Biochemist: What surface does this minibinder cover on its target, an NADP-retinol dehydrogenase from Percomorphaceae?

Target: TSLQCNAMTKAFLPQMKAKNHGHIVTVASALGLFSTACVEDYCASKFGAVGFHESLTHELLAEDLDGIKTTLLCPYIVDTGMFAGCEIRKELRSLIPPLEPLYTVQQSMKAILAEQQMVCIPRLMYIPFLTRALLPWDANLATYRFMGGDKCMLPFIKNVELKTSNGHIKSS

Starting binder: QFAVFVSLLVKELIKLLRKSSSSSSPRSYVVIVDSSSVVEELEKLAKEDGGSVVNVGGFVVIYIPPEKR

Predicted starting complex, target first:
């Protein structure tokens, strides 16, 4: 909201704007550009981060503050941590391997040093971002289901339900 | 893995700033993250270098000054 923007501008932006010098890096996710099943809060939060970043970028440009650079990082992190049990279709795993944190940092730093406005990591994620914007819902749904995106999260749902049930039993 | 990524990224930015601190116009960095799960670790990293962390309605904002304080 506007109150959130006001707090940030009071904390560091006035000095940065006065010097017209600095670099704002927003860490979002590919799931801030397109969505997948079963992580509604995560997707909502990441879409919000993307929206916040882009609105701030436009504000700086409207004020002609070219000395302040902005970079939006949209990594697609699919590993054993938060998404334990998520498996994509076997045939596609070599195209979309799990993203290691060190590799992701390396790609992020490359984008930051190049002062890129936005980067998807891996670059293949630009495709679903673009197709989400250009194709009608039914075409995007068909593509999403073909890649196994809807079924990828079913093991995650079952795994989370087991952990929640076990956690309640253990803690009681 | 997200928390590890963010921590490593902030560490790399700090290393970058300290390497280039001899430049005539060192740049401050602001990192914006929408997850509070990393707040405690990021506060430690930022404070060690004179930076600060502000929680703004679901966003964690990490300021990294151009020079260590």

Structural biologist: A strand edge and the largely hydrophobic helices flanking it. The binder pairs a strand with that edge and lays a helix alongside. All structures and shifts in binding here are computed, with no measurement to confirm them.

Biochemist: What does L9I+E12D+S28A do?

Structural biologist: Predicted affinity is essentially unchanged, so the start remains the parent sequence. In the binder's helix, Ile9 picks up target Val105 while the shorter Asp12 lets it go. Ala28 keeps the hydrogen bond to target His23, which needs only backbone atoms.

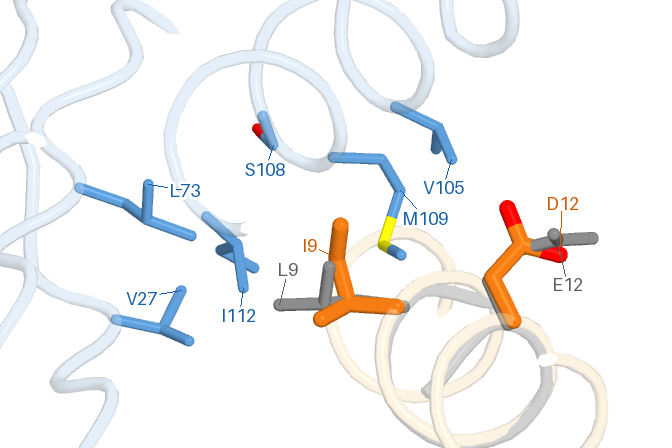
L9I+E12D near target Val105 and Met109, with old side chains gray, new ones orange and target residues blue. The close-ups each come from a single predicted structure, whose polar contacts are dashed; the text counts only contacts that most of the models share.

Biochemist: And L9Q+Y29A?

Structural biologist: That variant ranks far worse. Leu9 normally meets target Met109, and the strand's Tyr29 covers target His23 and Ile112. Losing hydrophobic surface may be responsible, but the variant cannot be placed reliably.

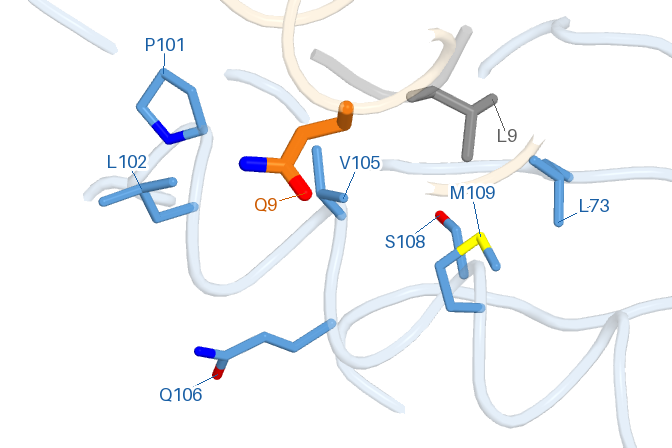
L9Q laid onto the parent's pose, near target Val105 and Met109.

Biochemist: How about L8W+F59L?

Structural biologist: The predicted effect is roughly neutral. Trp8 extends the helix's reach from target Val105 to Pro101 and Leu102. On the binder's third strand, Leu59 trades target Gly48 and Ala49 for Met8 while keeping Phe52. Both sites stay hydrophobic, which may explain the tolerance.

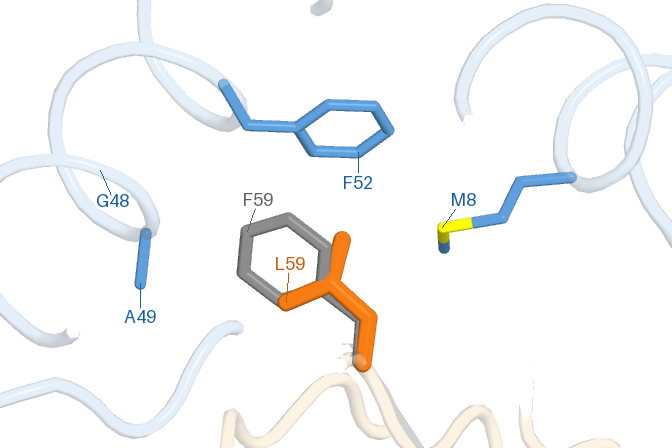
F59L among target Met8, Gly48, Ala49 and Phe52.

Biochemist: What happens with F2Y+I32L?

Structural biologist: Predicted affinity is lower. Tyr2 adds hydrogen bonds to target Lys46 and the backbone of Val27 and Ala28, and Leu32, on the pairing strand, adds target Phe12. Those gains leave the decline unexplained.

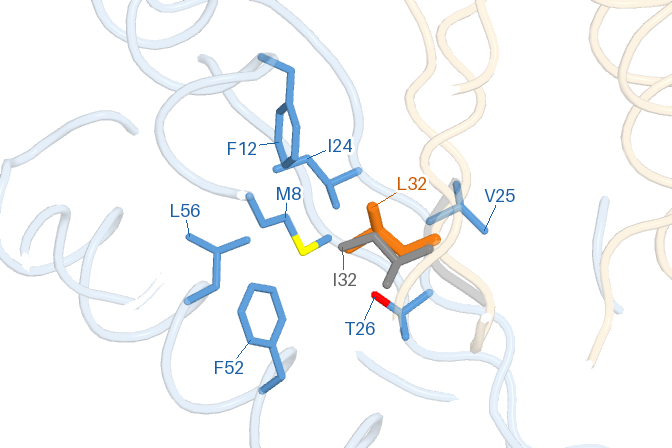
I32L beside target Phe12, Ile24, Thr26 and Phe52.

Biochemist: And Q1T+L13P?

Structural biologist: It is predicted to bind far worse. Gln1 rests on target Asp79, whereas Thr1 only grazes Thr80. Pro13 still meets target Met109 and Ile112, but proline lacks the amide hydrogen a helix needs, so it probably distorts the binder.

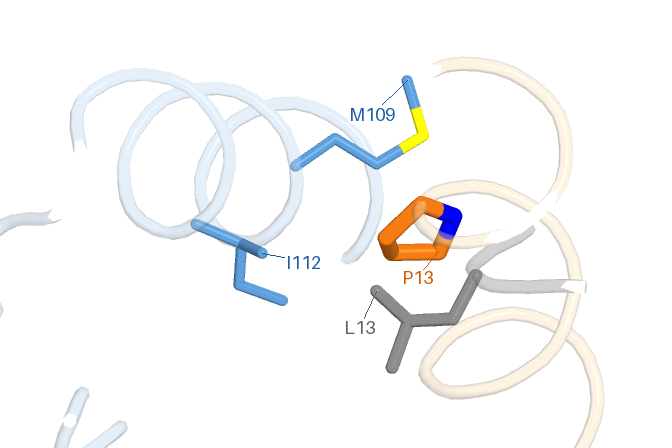
L13P facing target Met109 and Ile112.

Biochemist: What about L16I+I32F?

Structural biologist: The predicted effect is negative. In the helix, Ile16 scarcely reaches target Met109 and Leu113, which leucine contacts. Phe32 preserves strand pairing but loses target Met8, suggesting that the ring fits less well.

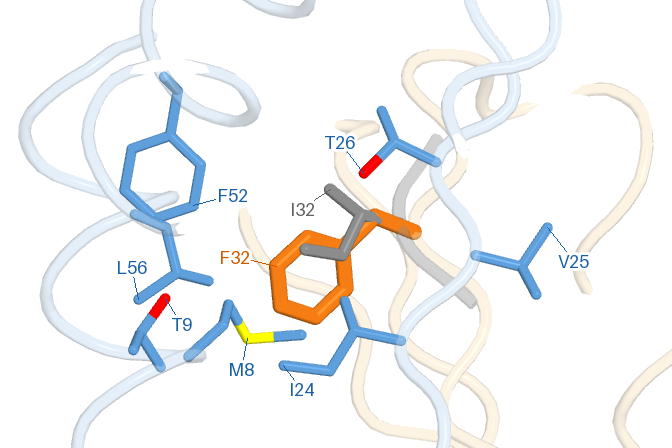
I32F near target Met8, Ile24, Thr26 and Phe52.

Biochemist: How does F5R+V30E fare?

Structural biologist: Predicted affinity is higher, and this becomes the parent sequence. Phe5 sits in a patch including target Val27, Pro75 and Val105; Arg5 instead lies along target Ile77 and Asp79 and hydrogen-bonds to the Val78 backbone. Arginine plausibly suits that acidic loop. Glu30 retains valine's contacts with target Phe12, Met16 and Ile24, presumably through its methylene groups. The binder also shifts, bringing its Phe2 against target Val39, Tyr42 and Met82. Neither mutation can be credited alone.

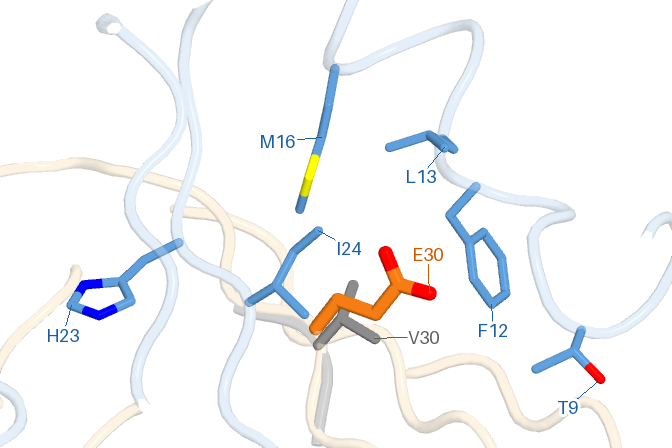
V30E beside target Phe12, Met16 and Ile24.

Biochemist: From that parent, what does L13P+L17Y do?

Structural biologist: It ranks far worse, with no dependable placement. In the parent, Leu13 lies against target Ser108 and Met109, and Leu17 against Met109 and Ile112. Proline again may disrupt the helix, and tyrosine could crowd this face.

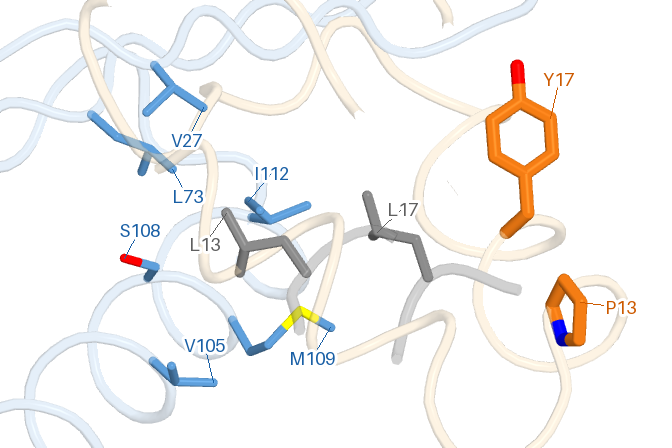
L13P+L17Y laid onto the parent's pose, near target Ser108, Met109 and Ile112.

Biochemist: And E30A+F59K?

Structural biologist: This variant is predicted to bind worse. Ala30 keeps target Phe12 but loses Met16 and Ile24, while Lys59 keeps target Phe52 but loses Gly48 and Ala49. Thinner coverage of the hydrophobic surface is a likely cause.

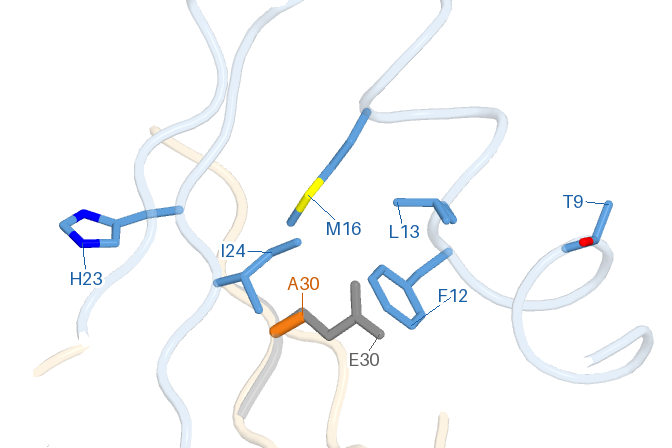
E30A near target Phe12, Met16 and Ile24.

Biochemist: What comes of E30I+V33I+D34M?

Structural biologist: Predicted affinity is much lower. Ile30 and Ile33 preserve their predecessors' contacts along the pairing strand. Met34 touches target Ala49 and makes a backbone hydrogen bond to Lys46, but forfeits aspartate's salt bridge to that lysine. The missing charge is my main suspect.

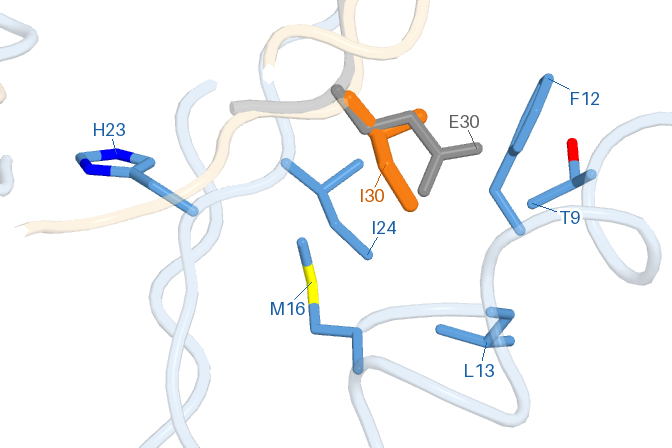
E30I facing target Phe12, Met16 and Ile24.

Biochemist: How about V6M+P26L+I32L?

Structural biologist: It ranks worse. The helix's Met6 reaches beyond target Ile77 to Val27, Lys46 and Pro75. In the loop, Leu26 loses proline's faint contact with target His21, and Leu32 exchanges target Ile24 for Met8. Strands favor beta-branched residues, so replacing Ile32 may be costly, though no variant isolates it.

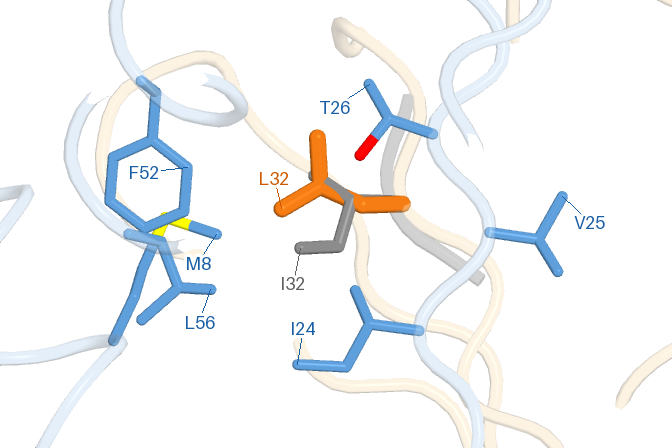
I32L among target Met8, Ile24, Thr26 and Phe52.

Biochemist: And L8M+S28P?

Structural biologist: The predicted effect is strongly negative. Binder position 8 has no stable target contact before or after. Pro28 loses serine's backbone hydrogen bond to target His23, and the binder sits differently, probably because proline interrupts the start of the strand pairing.

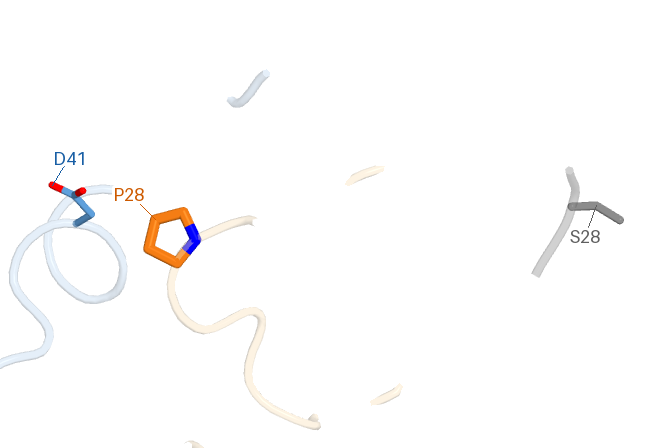
S28P near target Asp41, with the old binder laid onto the new pose.

Biochemist: What about R5K+S28Y+E30Q?

Structural biologist: That one is predicted to bind much worse. Lys5 only brushes target Ile77 and Asp79 and lacks arginine's hydrogen bond to Val78. Tyr28 and Gln30 keep their backbone pairing, but Gln30 leaves target Phe12, Met16 and Ile24. Pairing apparently cannot make up for those side-chain losses.

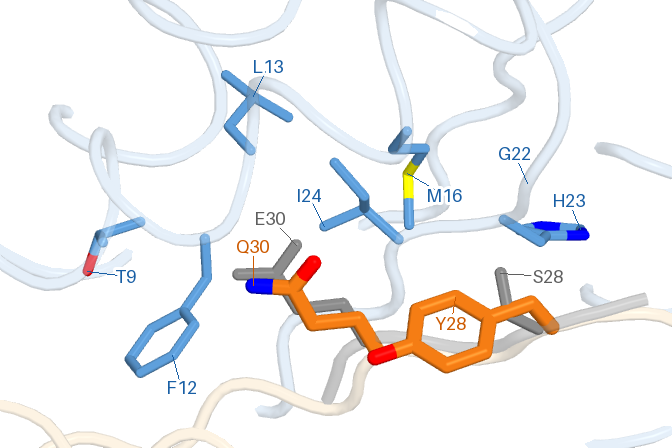
S28Y+E30Q near target Phe12, Met16, His23 and Ile24.

Biochemist: What does Q1S+E30I+V54M do?

Structural biologist: It ranks better and becomes the parent sequence. Ser1 retains the backbone hydrogen bond to target Asp79. Ile30 covers target Phe12, Met16 and Ile24 as glutamate does, probably with less desolvation cost. On the second strand, the longer Met54 touches target Ala11 as well as Phe12. The binder's Asp34, retained here unlike in the earlier Ile30 variant, gains a hydrogen bond to target Ser45. The three mutations' contributions cannot be separated.

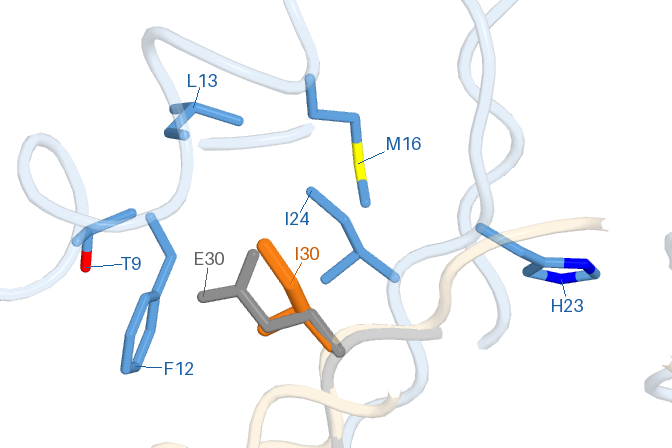
E30I beside target Phe12, Met16 and Ile24.

Biochemist: And R27T+S52Y?

Structural biologist: Predicted affinity is lower. In the loop, Thr27 keeps target Gly22 but loses arginine's hydrogen bond to His23 and salt bridge with Glu115, a plausible cost. On the second strand, Tyr52 hardly touches target Phe12, which the smaller serine contacts.

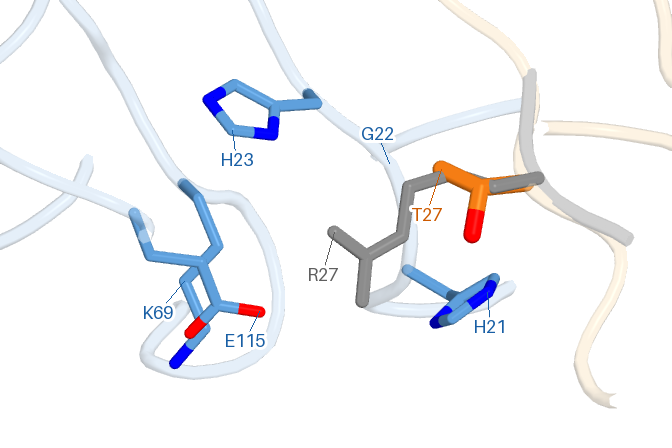
R27T near target Gly22, His23 and Glu115.

Biochemist: How does K19A+S52P+G58E fare?

Structural biologist: The predicted effect is negative. Binder positions 19 and 58 make no lasting target contact either way, and Pro52 still meets target Phe12. The contacts offer no explanation, though proline could weaken the binder's own sheet.

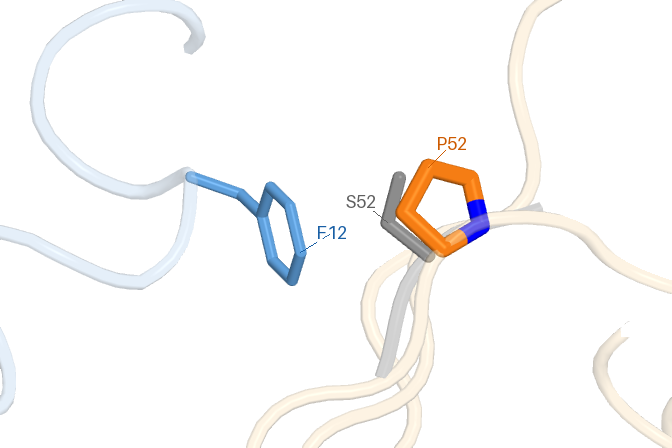
S52P beside target Phe12.

Biochemist: Which sequence ranks best overall?

Structural biologist: The one carrying Q1S+F5R+V30I+V54M, with position 30 passing through glutamate. Its predicted affinity is far higher than the start's, and its interface is confidently modelled.

Final binder: SFAVRVSLLVKELIKLLRKSSSSSSPRSYIVIVDSSSVVEELEKLAKEDGGSVMNVGGFVVIYIPPEKR

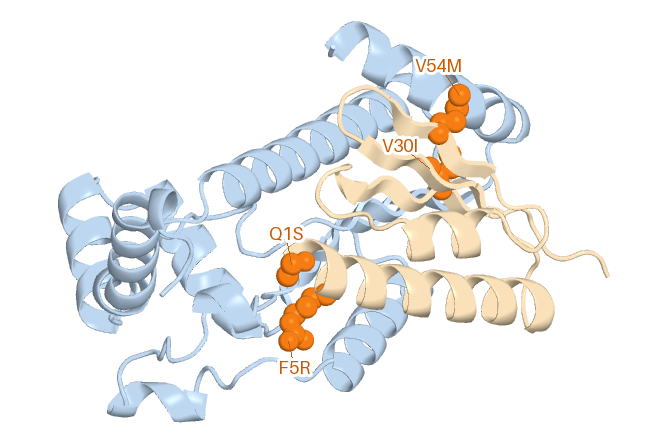
The final complex, with the target pale blue, the binder pale orange and side chains differing from the start as orange spheres.

Biochemist: So what does this target want from a binder?

Structural biologist: The predictions favor backbone pairing from binder positions 28, 30 and 32 to target His23, Val25 and Val27. Around it they favor hydrophobic side chains: Ile30 and Met54 on target Phe12, Ile32 and Phe59 on target Phe52, and helical leucines at 9, 13, 16 and 17 along target Val105, Met109 and Ile112. Position 30 also accommodates glutamate, and 59 appears to tolerate leucine.

The favored polar anchors are Asp34 for target Lys46, Arg27 for target Glu115, and Arg5 for the target loop around Val78, with the binder's aromatic Phe2 nearby. Because the mutations come in groups, single-residue lessons are inferences. Still, the predictions argue against prolines in the helix or at positions 28 and 52, replacing Ile32, stripping hydrophobic cover, and giving up either salt bridge.